The binder covers a surface of the DUF2442 domain-containing protein from Methylococcaceae that is built mostly from loops. It includes the hydrophobic N-terminal residues, a leucine set among acidic side chains, and an aromatic patch reaching to a neighbouring helix.

Target sequence: MILKITHIEHVQTYLLKLTFNNGTTGIVDVIQSLWGEVFEPLRNLELFNQFRLDPELGTIAWPNGADLAPEYLYQLMISGHSADCNTYSDET

Starting minibinder, 89 residues: RLIELFKALSIEDKEEYAELEKKRFKRMRDEEYKERVKKYVEKMSSLSEEKQEELIEILENKFENNPPEFSFILYILALLWEARKKASQ

Co-folded model of the target and the binder:
């Protein structure tokens, strides 16, 4: 199944609540992703806040031509989930 | 593990994946970045599938949370698959 984003909710600053076409939803902090030529300008919240769900790409995009792969965002969401303290995590 | 996820896709899903990534690649405005992707695909196209997969794993280990470099791998997977598909026709 090809992963796509179906809904984006802006939580605050660089935190986005994403819903994927496989039914999962979660909050990602994308600040660590905002570096490099195309993405560094997005650290300016005035530009960051102009994100849109691009229906052709099935993912988040910005007016300067930046986009983020759904696969990347999904791994970021899961890594934050599974990056919880392993020493005190019952699940791992 | 991007290579493992891609290998698990059906042929129909690989075709959809390639179409989506080509659209994203075409819309990318950083022409220098796009040229680097094309050069990697060209270089890798002369390699066996086994060696192509080894190089993709190396790239995955180097590109952690960098969105342009993560997408770099995704573009390579799509473009290489398209090249293999054409060669098998």

Every structure and binding outcome here comes from prediction, not measurement.

Initially, binder L9, D13, E16 and Y17 gather around target I2. On the binder's second helix, R24 and R27 lie against target L57 and pair with nearby carboxylates. On its fifth helix, P67, P68 and F70 meet the aromatic patch.

Upon the substitutions S71V and L74K, the complex is predicted to form far less readily. In the binder's fifth helix, S71 grazes target A69 and L74 rests against target E71, whereas the variant cannot be placed reliably. Lysine might seem a natural partner for that glutamate, but nearby opposite charges do not guarantee a salt bridge, and either substitution could be responsible.

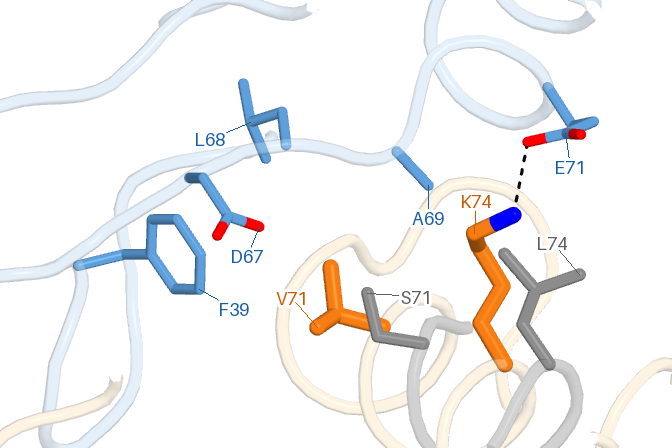
L74K and S71V near target D67, A69 and E71, with old side chains gray, new ones orange and target residues blue. Throughout, dashed lines are the polar contacts of just the one model drawn; the discussion ignores those that don't recur across predictions.

In silico, the affinity of the K22R, S71N variant declines relative to the starting design. Binder K22 has no lasting target contact, and the variant's placement is uncertain. Position 71 is common to this step and the previous one, hinting that a small serine suits it.

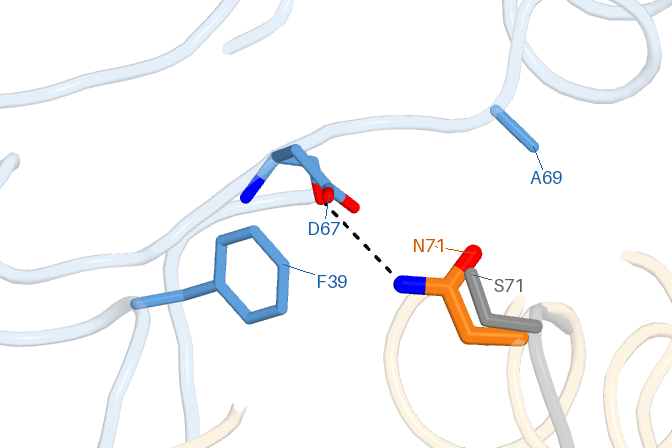
S71N beside target F39, D67 and A69.

L20I with K51E is expected to leave the binder far better able to bind the target, and both are carried forward. On the second helix, L20 only brushes the target, whereas I20 settles against target L57. Binder R27 exchanges its salt bridge to target D54 for one to D67, meets target G65 and hydrogen-bonds to the backbone of target W62. Position 51 makes no steady contact, so a better fit of the β-branched isoleucine is the likelier cause, though it is not tested alone.

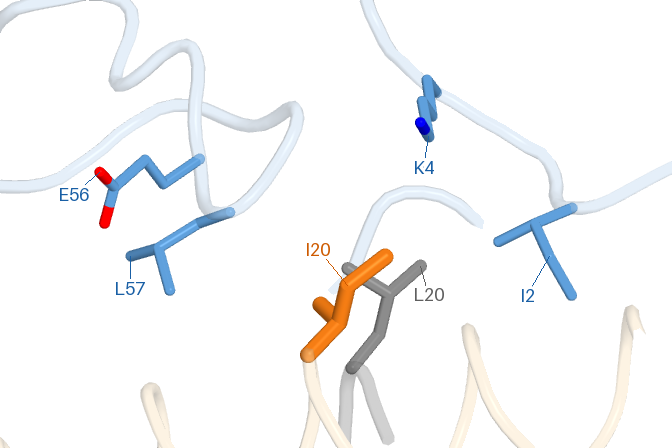
L20I among target I2, K4, E56 and L57.

With L9F and S46K, the modelled complex forms less readily than that of the best design so far. Both lie in binder loops: F9 touches target I2 as leucine does, and position 46 has no steady partner. Binder Y17 loses its contact with target I2, perhaps because the larger ring disturbs their shared packing.

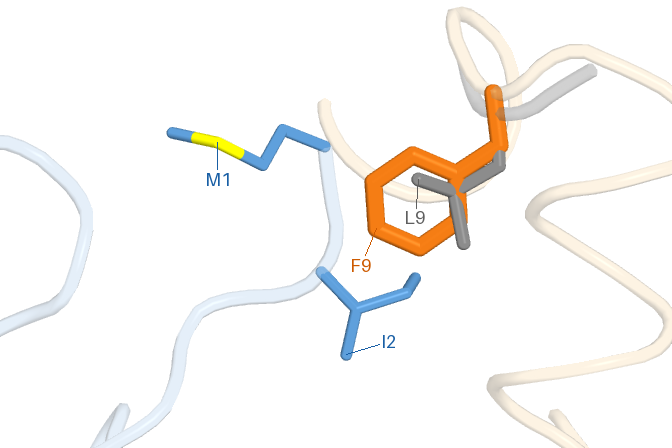
L9F next to target M1 and I2.

The computed affinity of the K23E, R24H, D30E variant falls sharply. Beforehand, binder K23 pairs with target E56, and R24 pairs with target D67 while lying across L57 and A69. The variant has no dependable bound arrangement. Removing two positive charges and adding a negative one probably suits this acidic surface poorly, while D30E retains the negative charge found near target E37.

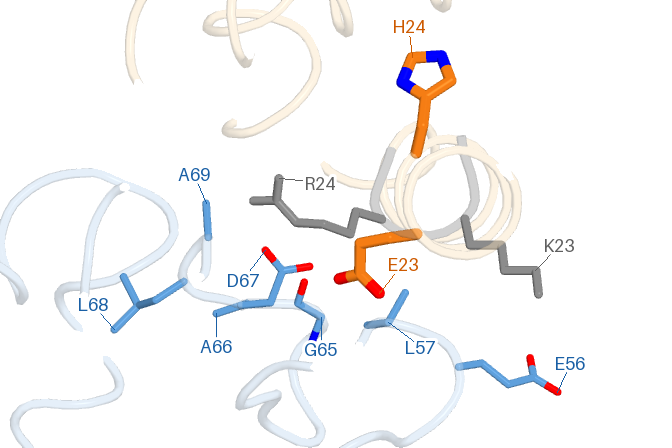
R24H and K23E, laid onto the earlier design's pose, with target E56, L57, D67 and A69.

R29M and N66D are predicted to leave the binder less able to bind. Loop residue R29 hydrogen-bonds to the backbone of target P63 and touches N64 and G65; methionine, with no side-chain donor, keeps only the N64 contact. In another binder loop, D66 loses the asparagine's faint contact with target Y72. Either loss may contribute.

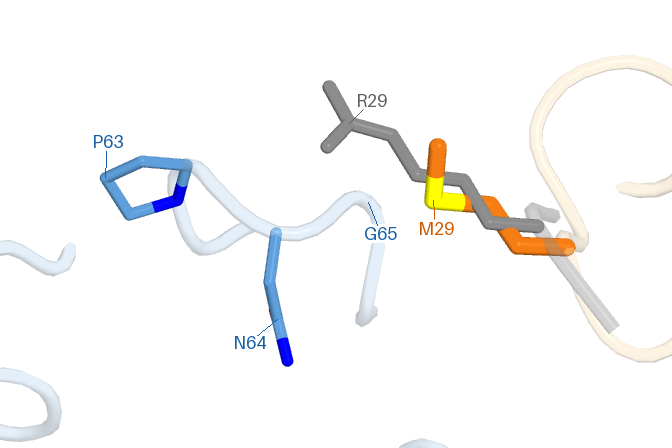
R29M alongside target P63, N64 and G65.

Upon N61E and L74V, the complex is expected to form much less readily. Binder position 61 has no steady contact, and the shorter V74 grazes target A69 but no longer E71. Further away, binder R27 returns to target D54, giving up W62, G65 and D67. That rearrangement may explain the decline, although its link to either substitution is unclear.

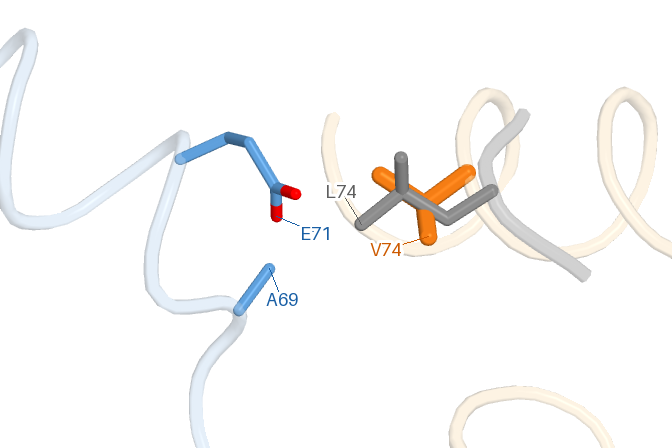
L74V near target A69 and E71.

In silico, the affinity of the N66Y, P67R variant drops far below that of the best design so far. At the start of the binder's fifth helix, P67 nestles among target S33, F39, L68 and Y72. Arginine gains a hydrogen bond to target Y72 but loses F39 and L68, suggesting that the hollow prefers a compact, nonpolar ring. Binder Y66 finds no steady partner, and R27 loses target W62 and G65.

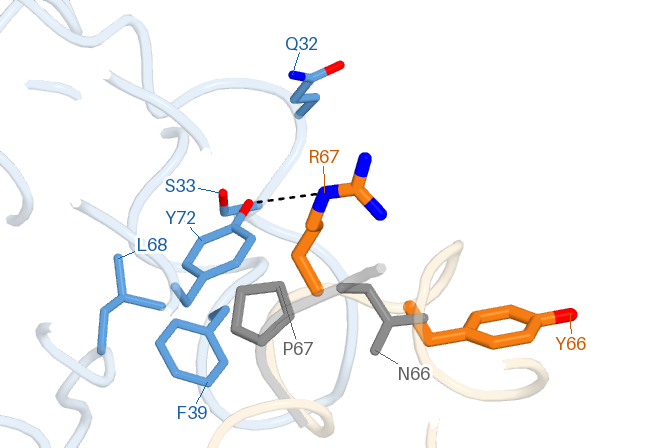
P67R and N66Y with target S33, F39, L68 and Y72.

R27V, D30E and F70Y together are predicted to leave the binder much less able to bind. No reliable placement emerges. Valine cannot reproduce the bonds from R27 to target D67 and the W62 backbone, which is a plausible cause. Tyrosine also adds a hydroxyl where binder F70 meets target E71 and Y72, and the step does not separate these effects.

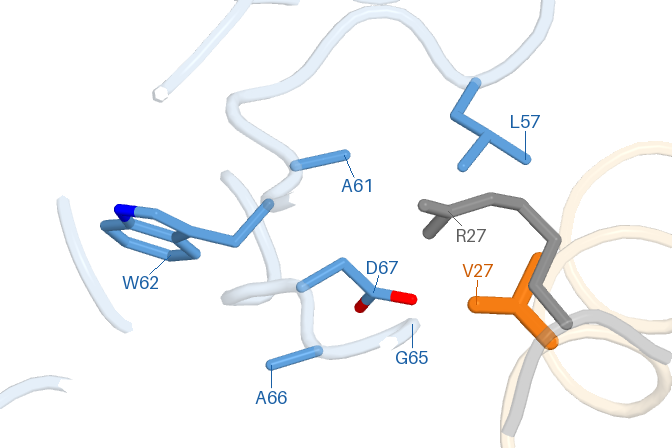
R27V among target L57, W62, G65 and D67.

With E16K and P67M, the modelled complex forms far less readily, and its geometry is uncertain. Binder E16 normally touches target I2 and pairs with target K4, so lysine would turn attraction into repulsion. Methionine meanwhile replaces the rigid proline at the aromatic patch with a flexible chain. Both sites may suffer.

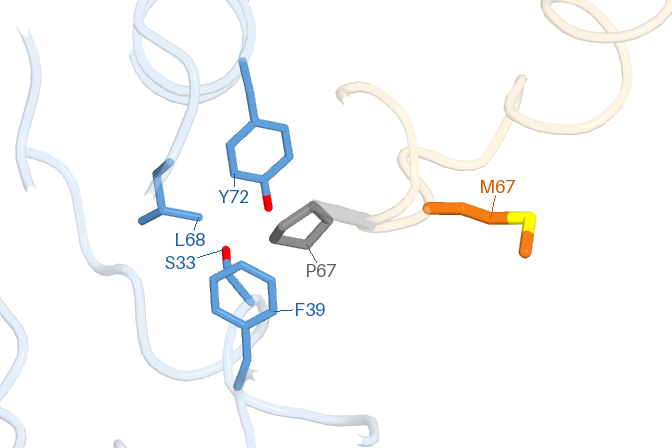
P67M, laid onto the earlier design's pose, with target S33, F39, L68 and Y72.

The computed affinity of the D13E, E60L, P68L variant improves over the best design so far, and all three substitutions are kept. The contacts do not readily explain why. Binder E13 loses the aspartate's hydrogen bond to the backbone of target M1, binder L68 only skims target F39 where proline sits against it, and position 60 has no steady contact. Binder R29 also releases target P63 and N64. The visible gain is on the first helix, where binder L2 reaches target E71.

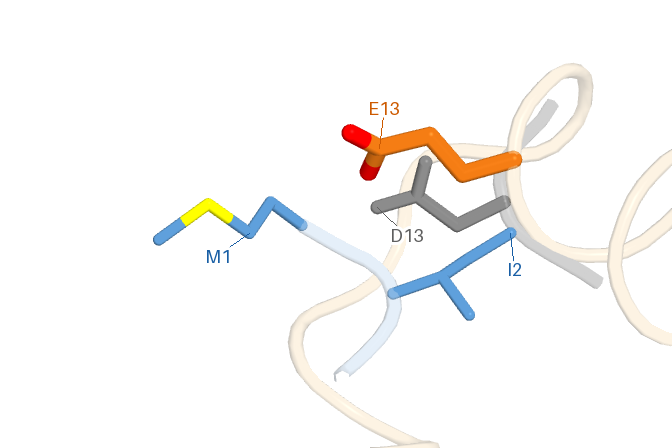
D13E beside target M1 and I2.

R24N with P67A is expected to leave this new binder far less able to bind, and the variant cannot be positioned with confidence. Asparagine lacks the charge and reach that let R24 pair with target D67. Alanine offers less surface than P67, which now also touches target W35. Smallness alone may therefore not suffice at position 67, though the lost arginine could account for the result.

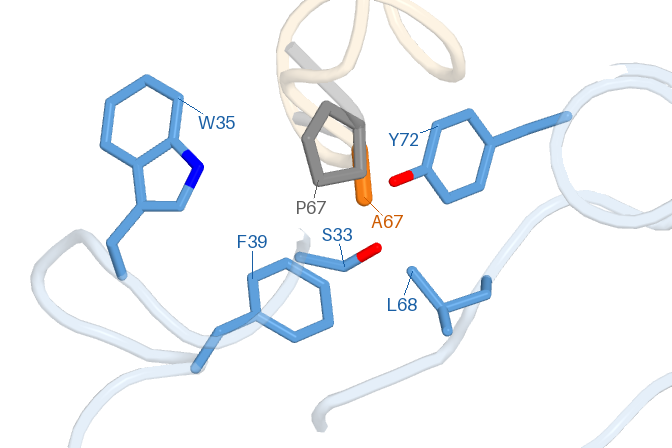
P67A among target S33, W35, F39, L68 and Y72.

Upon R27M and L74D, the complex is predicted to form much less readily, with no trustworthy geometry. Methionine might preserve the packing of R27 against target L57, but not its salt bridge to target D67. Aspartate puts a negative charge where binder L74 touches target E71. Both changes plausibly worsen the charge match.

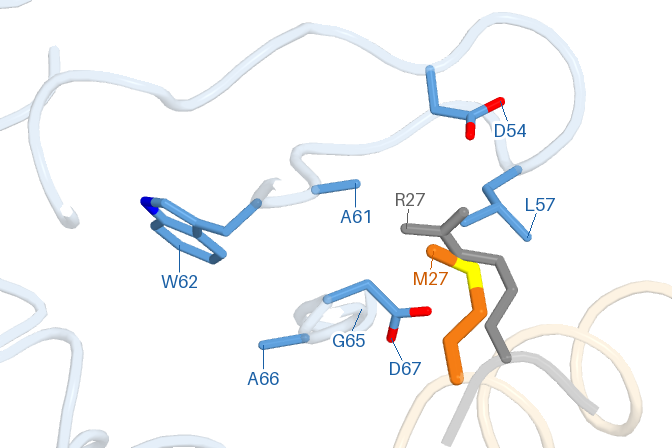
R27M near target D54, L57, W62 and D67.

In silico, the affinity of the L9F, E16P, N65D variant declines steeply. Binder L9 ordinarily contacts target M1 and I2, and N65 brushes target W35, but the variant's contacts cannot be assigned. Proline is a reasonable suspect, since it removes the salt bridge to target K4 and may distort the binder's second helix.

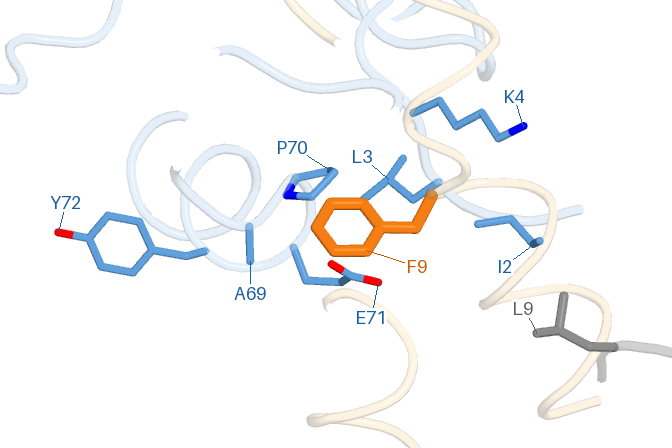
L9F, laid onto the earlier design's pose, with target I2, K4, A69 and E71.

L9F with N66D is predicted to leave the binder better able to bind, and both are retained. F9 keeps the contacts with target M1 and I2, D66 keeps that with target W35, and binder L68 now rests on target V38. Each substitution appears earlier in poorer variants, so those declines may reflect the accompanying substitutions or a different background.

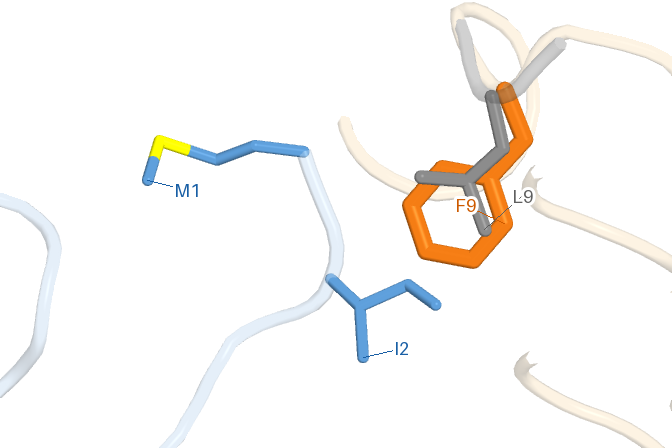
L9F against target M1 and I2.

With R29K, Y33F and S71N, the modelled complex forms far less readily. Binder K29 gains contacts with target P63 and N64, N71 hydrogen-bonds to target D67, F70 reaches target A69, and position 33 remains without a partner. However, binder L2 leaves target Q75, F6 leaves target E71, and Y17 loses its hydrogen bond to that glutamate. The new polar contacts may shift the binder at the expense of more useful ones.

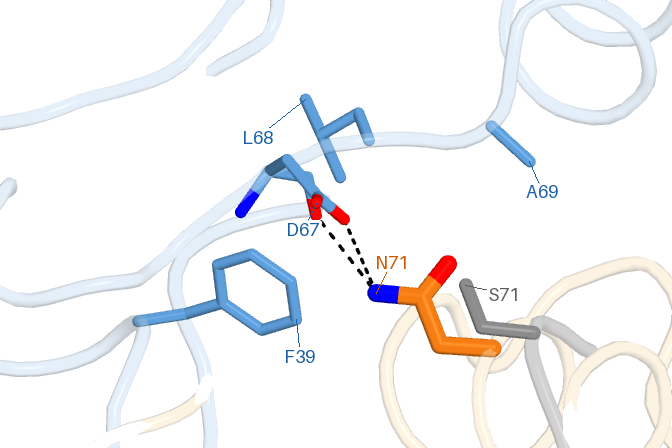
S71N with target F39, D67, L68 and A69.

The best design overall comes from the L9F, N66D step and carries L9F, D13E, L20I, K51E, E60L, N66D and P68L. It is predicted to bind far better than the start, with a confidently modelled interface.

Final sequence: RLIELFKAFSIEEKEEYAEIEKKRFKRMRDEEYKERVKKYVEKMSSLSEEEQEELIEILLNKFENDPLEFSFILYILALLWEARKKASQ

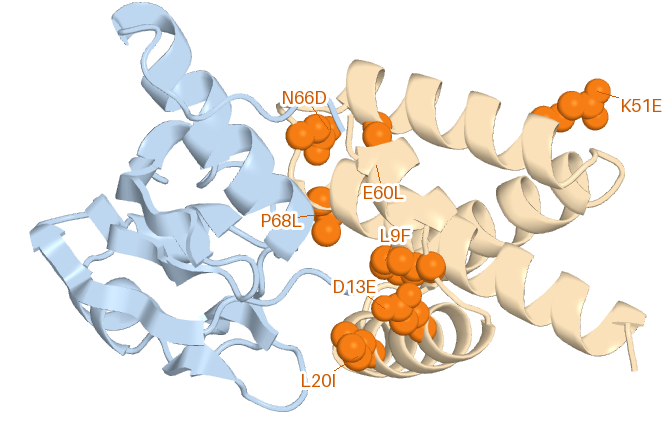
The whole final complex, with the target pale blue, the binder pale orange and side chains that differ from the start as orange spheres.

The predictions favor a binder whose second helix presents positive charge to the target's acidic loops: K23 for target E56, and R24 and R27 for target D67, with the hydrophobic I20 against target L57. At the target's N-terminus, they favor nonpolar packing from binder F9 and Y17 around target I2, and an acidic E16 opposite target K4. The aromatic patch is best served by proline at binder position 67, supported by binder L68 and F70, while binder L2, F6, Y17 and L74 surround target E71.

The changes to avoid are removing or reversing the paired charges, replacing binder P67, enlarging S71, and making L74 shorter or charged. Because every step combines substitutions, these preferences remain inferences, best supported where different replacements at one position accompany the same predicted decline.